# Substitutions in a minibinder against an ArsR family transcriptional regulator

The target was an ArsR family transcriptional regulator with this sequence: MGDHTSLSLSDDEVDRIFRALADATRRDIVRRTLTEEITVSALAAAYQMSFAAVQKHVSVLESAGLVNKNPQGRERLVRGNPDTLRKAQLLLDQYEELWRRRIDRLDALLAGDPNGDPAGGPPEDPATPGSP

The starting binder had 64 residues: PSLKEVLDELKKRYVAIIEAFKRGDDLDDVKKLHQSMLIYAAKHIVRFKKLLGNDSKEPKKLNQ

Predicted starting complex, target first:
């Protein structure tokens, strides 16, 4: 039994990453914190948001593994995690390749390519009963 | 939509196109379904890539 998922991320981790990145402010927080550590107070000032609102964003990012929070006195330093982004990018690259192959196969079939009939001859069903 | 939802929809559309082709549906109709799936896939893959990469829609660069 091989590892069908070629990446180390679980479905739950991937879903958390993209949910966390759906918000534009959270995306910008990750980008800023990849190049430097930034306090929650400095982020609040940059986005003209309350401290609590930024803490909520940072908590969502931390839960997705996209940042780490480290104490600095009474403040928290936020640092982006490039490994999490790299893993998510590799996963998307794999999905893009999969769909490119499916698209190419359909393009060949629809263009009347002599090699576009991979089954050849009469209709074939997979061994799965009753499924499209 | 989430990544899971996008992938589930793509699988559903792919199967529908293959079934329409095997059924002998009008080729122009099958081509339209295929083009629609292509647009859907490209839109969402680009969206997820932008979420991971540098999003040029919000250029908040520290250095100008």

The site was helical and largely hydrophobic, running from target F18 and L92 past W99 to L106 and L110, with charged residues such as D93, E96 and R102 alongside. The binder met it with two helices. All structures and effects on binding were predictions, obtained by scoring modelled interfaces rather than by measurement.

Each design was made from and compared with the template, the best sequence up to that point. Substitutions were carried forward only where a design became the new template.

## F48H

F48H was far inferior by the score. In the binder's second helix, F48 had rested against target F18 and L92, whereas the histidine variant could not be placed reliably. A smaller, more polar ring probably suited these hydrophobic neighbours poorly.

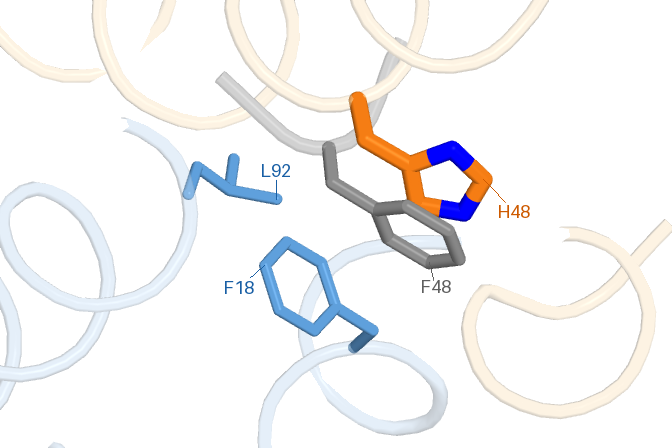
F48H is shown with the old side chain in gray, the new one in orange, and target F18 and L92 in blue. Dashes in these pictures mark polar contacts in a single prediction; only those that persist from model to model count as bonds in the text.

## K31R/L52R

K31R/L52R was predicted to destabilize the complex greatly. Binder K31 had touched target L110, and binder L52 had sat among target F18, A88, Q89 and L92. No dependable model emerged. Charge in the leucine's largely nonpolar niche was a plausible cause, though the substitutions were not separated.

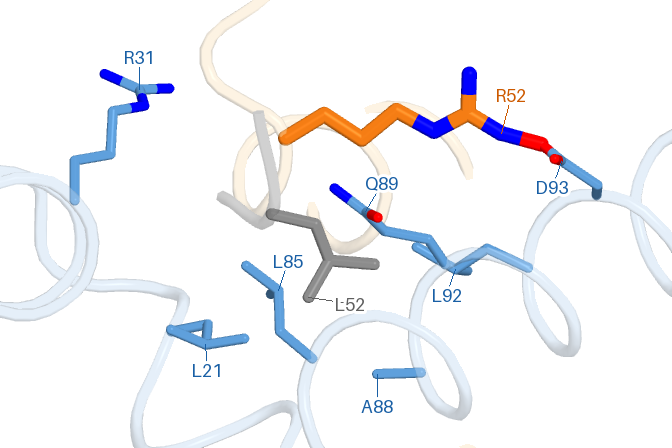
L52R is shown with target residues including L21, A88, Q89 and L92.

## L52W

By the score, L52W was far inferior, and its binding arrangement was uncertain. Tryptophan retained hydrophobic character, so the space beside target F18, A88 and L92 may have been too small for its rigid double ring.

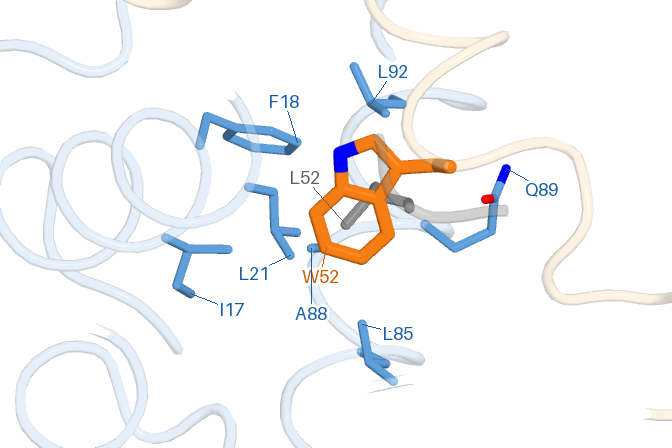
L52W is shown with target residues including F18, A88 and L92.

## K11N/L52R

A large destabilization was predicted for K11N/L52R, again without a reliable structure. Binder K11 had only grazed target W99. Suspicion therefore fell on the loss of the well-packed binder L52, as in the preceding two designs, although K11N could have contributed.

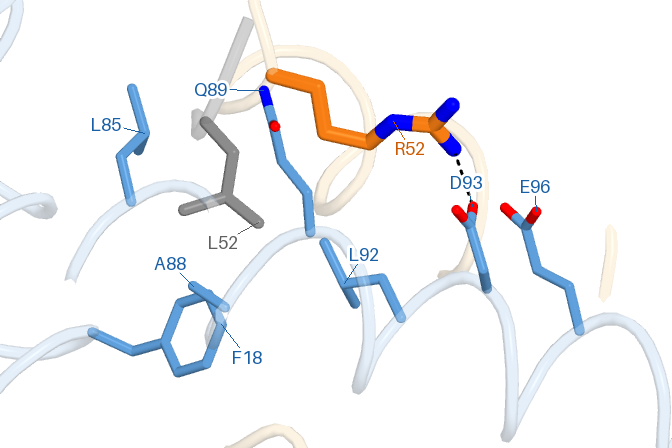
L52R is shown with target residues including F18, Q89, L92 and D93.

## Y14F/I17Y

Y14F/I17Y was far inferior to the template by the score. In the binder's first helix, Y14 had lain against target W99, R102 and L106 and hydrogen-bonded to R105, while binder I17 had met target L106. Without a trustworthy model, this design could not distinguish the lost hydroxyl at 14 from the added bulk at 17.

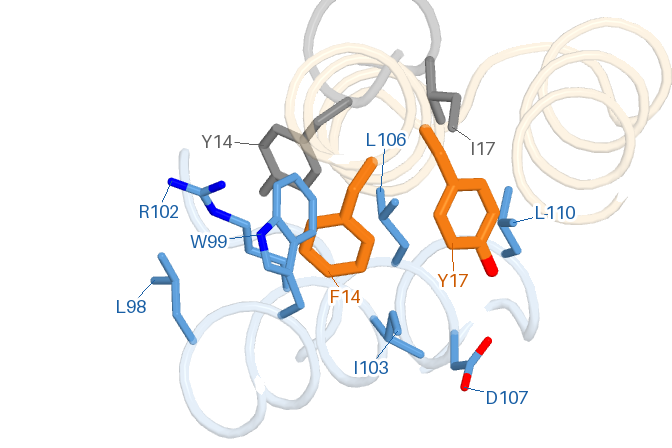
Y14F/I17Y is laid onto the earlier design's pose, near target W99, R102, L106 and L110.

## K11E/K49Y

K11E/K49Y was predicted to stabilize the complex greatly and became the template. Binder E11 formed a salt bridge with target R102, where lysine had offered a like charge. Binder Y49 gave up lysine's salt bridge to target E96, but lay against L92 and D93, hydrogen-bonding to the backbone of both and to the D93 side chain. Either substitution, or both, could have supplied the gain.

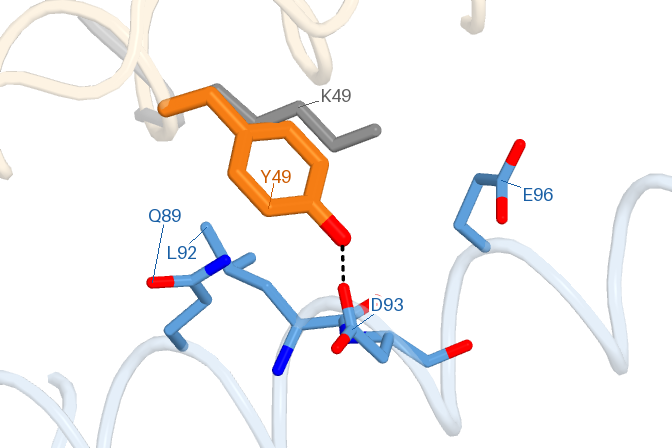
K49Y is shown with target Q89, L92, D93 and E96.

## Y14F

Y14F alone left the score essentially unchanged and was not retained. Phenylalanine kept the contacts with target W99, R102 and L106, suggesting that the hydroxyl was dispensable. This pointed to I17Y as the earlier liability, although the template had since changed.

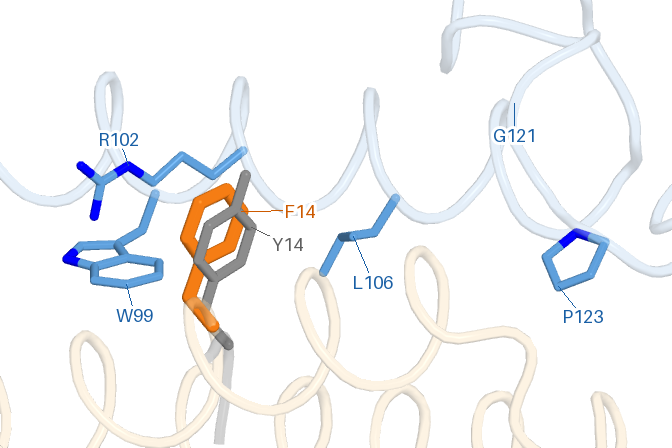
Y14F is shown with target residues including W99, R102 and L106.

## F48M/Y49R

F48M/Y49R was inferior by the score. Binder M48 still reached target F18 and L92, and binder R49 exchanged tyrosine's hydrogen bonds for salt bridges with target D93 and E96. Flexible chains may have fitted less snugly than the rings, but the cost could not be assigned to either position.

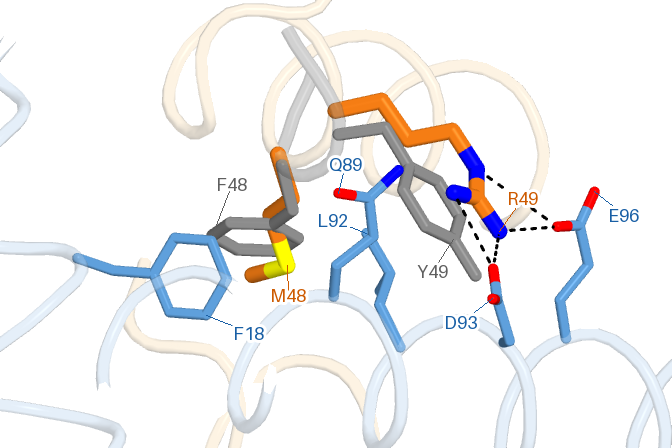
F48M/Y49R is shown with target F18, Q89, L92, D93 and E96.

## L10A/L51F

L10A/L51F was predicted to be strongly destabilizing. Binder A10 still touched target W99, which binder M37 now reached too, and binder F51 added target A22 to leucine's partners F18, L21 and R27. The contacts alone did not explain the loss; thinner coverage of W99 or crowding at position 51 was possible.

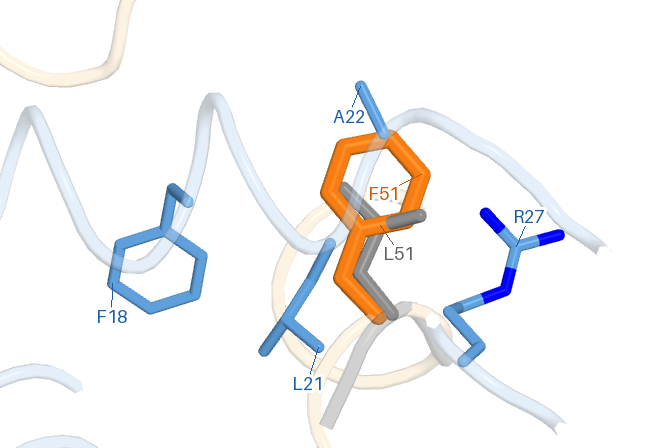
L51F is shown with target F18, L21, A22 and R27.

## I17F

I17F proved inferior by the score. The ring extended beyond target L106 to L110, but binder V30 lost its own contact with L110. Together with Y14F/I17Y, this suggested that an aromatic residue at 17 disturbed neighbouring packing.

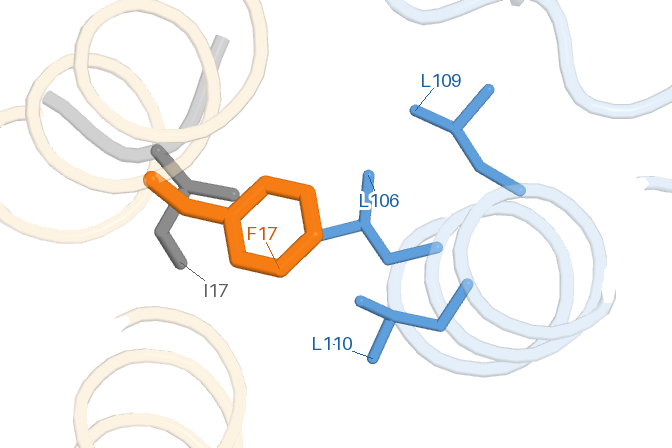
I17F is shown with target L106, L109 and L110.

## Y14D/K31I

For Y14D/K31I, the prediction was a much less stable complex. Binder D14 formed a salt bridge with target R105 but abandoned the ring's packing against W99, R102 and L106. Binder I31 lost steady contact with target L110. A new hydrogen bond from binder Y49 to target E96 appeared, yet the polar gains apparently could not repay the lost packing.

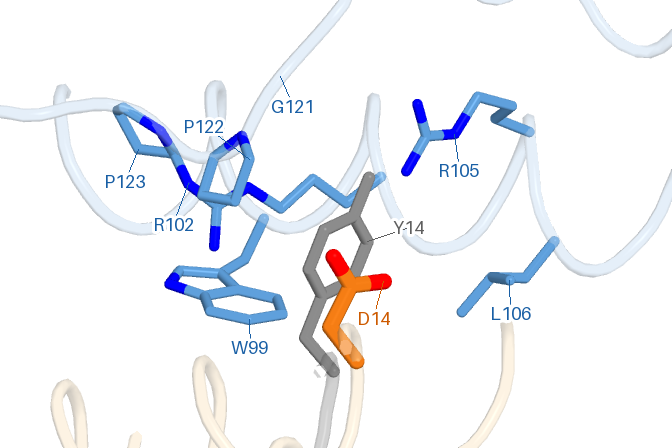
Y14D is shown with target residues including W99, R102, R105 and L106.

## K57Y

K57Y was superior by the score and joined K11E/K49Y in the template. In the binder's loop, lysine had merely brushed target D93. Tyrosine lay against target E96 and hydrogen-bonded to it, probably giving the loop an anchor.

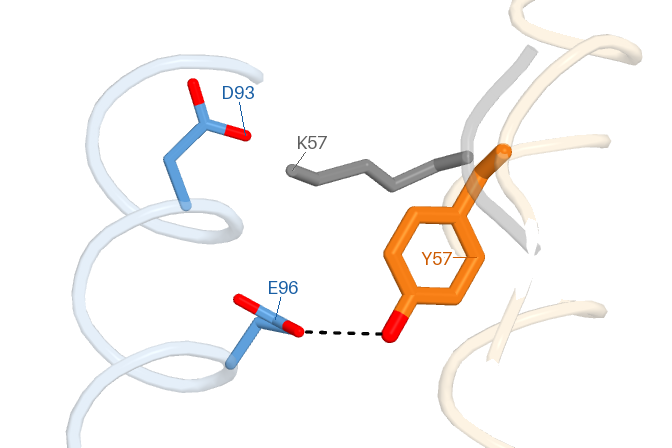
K57Y is shown with target D93 and E96.

## L3S/Q64K

L3S/Q64K was predicted to destabilize the complex severely. Binder S3 kept a backbone hydrogen bond to target D15 and contact with F18, and added a side-chain bond to D15. Binder residue 64 remained peripheral, near target D107. Reduced hydrophobic coverage of target F18 was a reasonable explanation, though it was not tested separately.

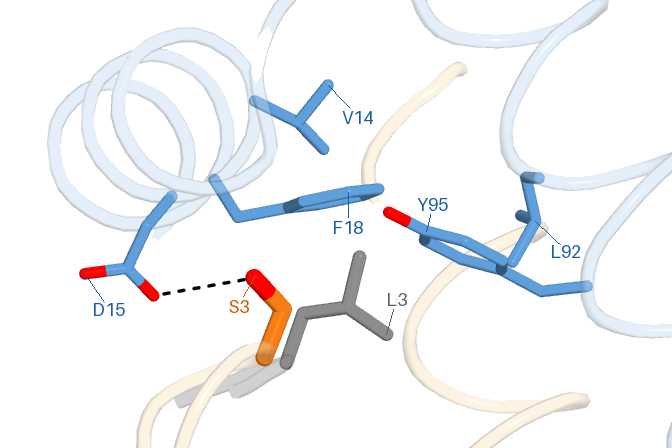
L3S is shown with target residues including V14, D15 and F18.

## F21Y

F21Y scored about level with the template and was set aside. Both rings rested on target L109 and L110, so the added hydroxyl seemed tolerated without offering anything.

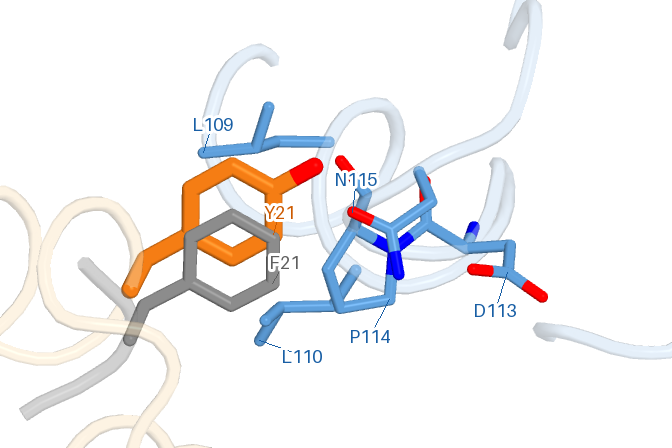
F21Y is shown with target residues including L109 and L110.

## I45N/Y49F

By the score, I45N/Y49F was far inferior, and no reliable complex was obtained. Binder I45 had leaned on target E96, while binder Y49 had contacted target L92 and E96 and hydrogen-bonded to D93. The pair removed both a hydrophobic side chain and a bonding hydroxyl, and either loss might have mattered.

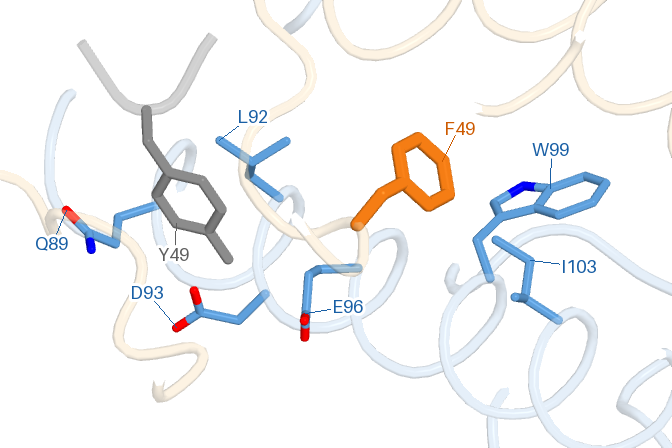
Y49F is laid onto the earlier design's pose, near target L92, D93 and E96.

## I18V/V30W

Destabilization was predicted for I18V/V30W. Shortening binder residue 18 nearly removed its contact with target L106, while binder W30 spread from target L110 to L106 and L109. Binder F21 and H34 both lost target L110, and H34 also lost I103. The tryptophan may have gained surface at its neighbours' expense.

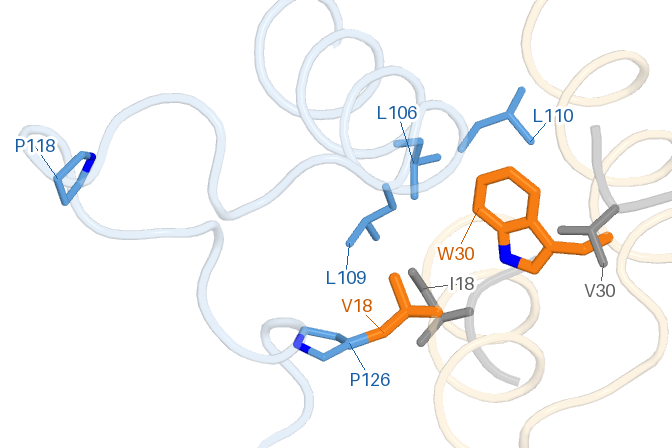
I18V/V30W is shown with target residues including L106, L109 and L110.

## V30L

V30L made no appreciable difference to the score, and valine stayed. Leucine met the same partner, target L110, suggesting room for modest aliphatic growth but no reward for it.

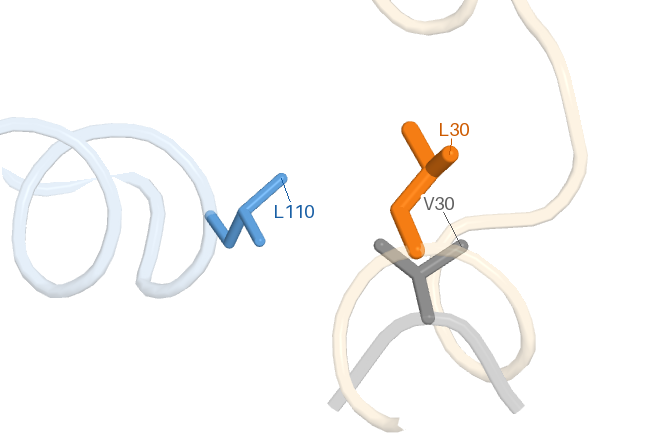
V30L is shown with target L110.

## I45F/K61F

I45F/K61F was predicted to stabilize the complex and became the template. Where binder I45 had met only target E96, phenylalanine also reached L92, Y95 and W99. In the loop, binder F61 kept lysine's contact with target R100 and added I103. Both rings plausibly buried more nonpolar surface, though their shares were unresolved.

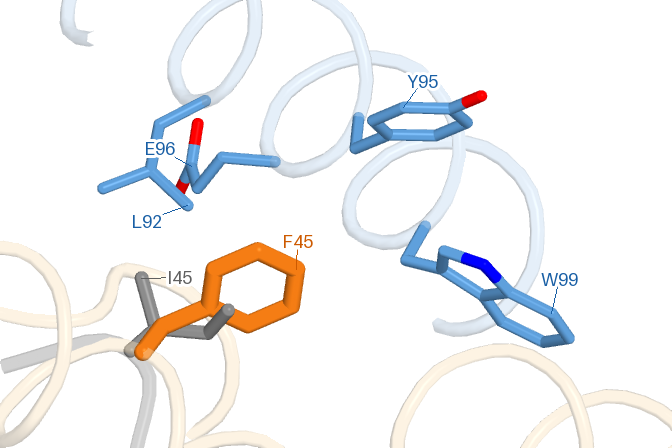
I45F is shown with target L92, Y95, E96 and W99.

## K50Q/F61H

K50Q/F61H was about equivalent by the score and was not adopted. Binder Q50 lost a marginal contact with target R27, and binder H61 kept target R100 but lost I103. Elsewhere, binder E11 gained target W99 and binder L3 lost target V14. Contact between position 61 and target I103 therefore seemed nonessential.

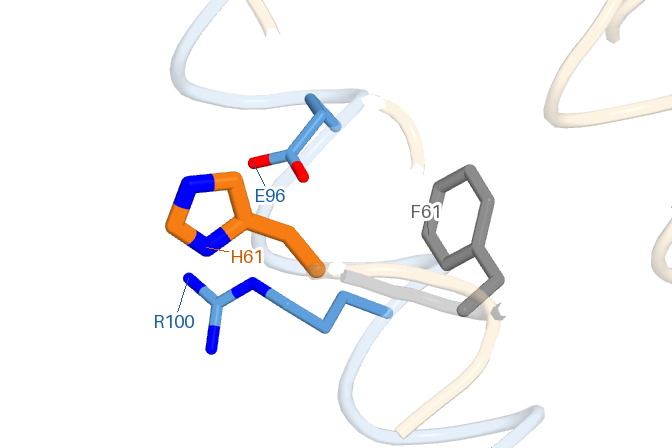
F61H is shown near target E96 and R100, with the old binder laid onto the new pose.

## The resulting binder

The best design combined K11E/I45F/K49Y/K57Y/K61F. It was far superior to the start by the score, and its interface was modelled with confidence.

Its sequence was: PSLKEVLDELEKRYVAIIEAFKRGDDLDDVKKLHQSMLIYAAKHFVRFYKLLGNDSYEPKFLNQ

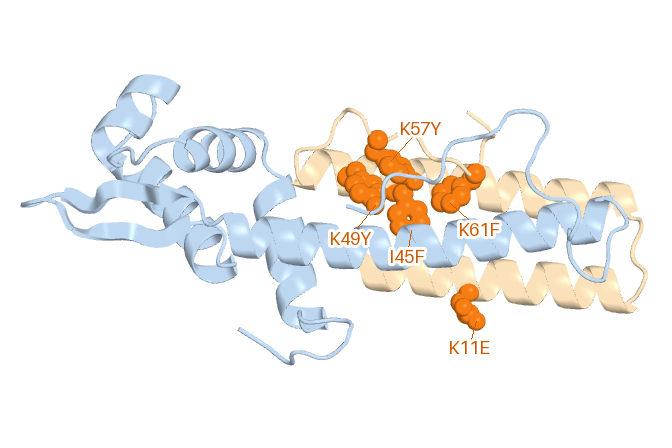
The final complex is shown with the target in pale blue, the binder in pale orange and side chains that differ from the start as orange spheres.

## What the target favored in a binder

The predictions favored a continuous hydrophobic face. At one end, binder L3, F48, L51 and L52 surrounded target F18, with the clearest evidence for phenylalanine at 48 and leucine at 52. In the middle, binder L10, F45 and either tyrosine or phenylalanine at 14 covered target W99. At the other end, target L106, L109 and L110 were best matched by aliphatic binder residues at 17, 18 and 30, beside a ring at 21.

Along the charged border, the favored designs placed glutamate at 11 opposite target R102, and tyrosines at 49 and 57 that combined packing with hydrogen bonds to target D93 and E96. Of these, only K57Y was tested alone. Binder position 61, beside target R100, accepted phenylalanine or histidine.

The predictions argued against charge or great bulk at binder position 52, histidine at 48 and aromatic rings at 17. Paired substitutions also cautioned against tryptophan at 30 and small or polar residues at 3, 10, 14 and 45. Extra salt bridges and hydrogen bonds did not rescue designs that gave up well-fitted hydrophobic side chains.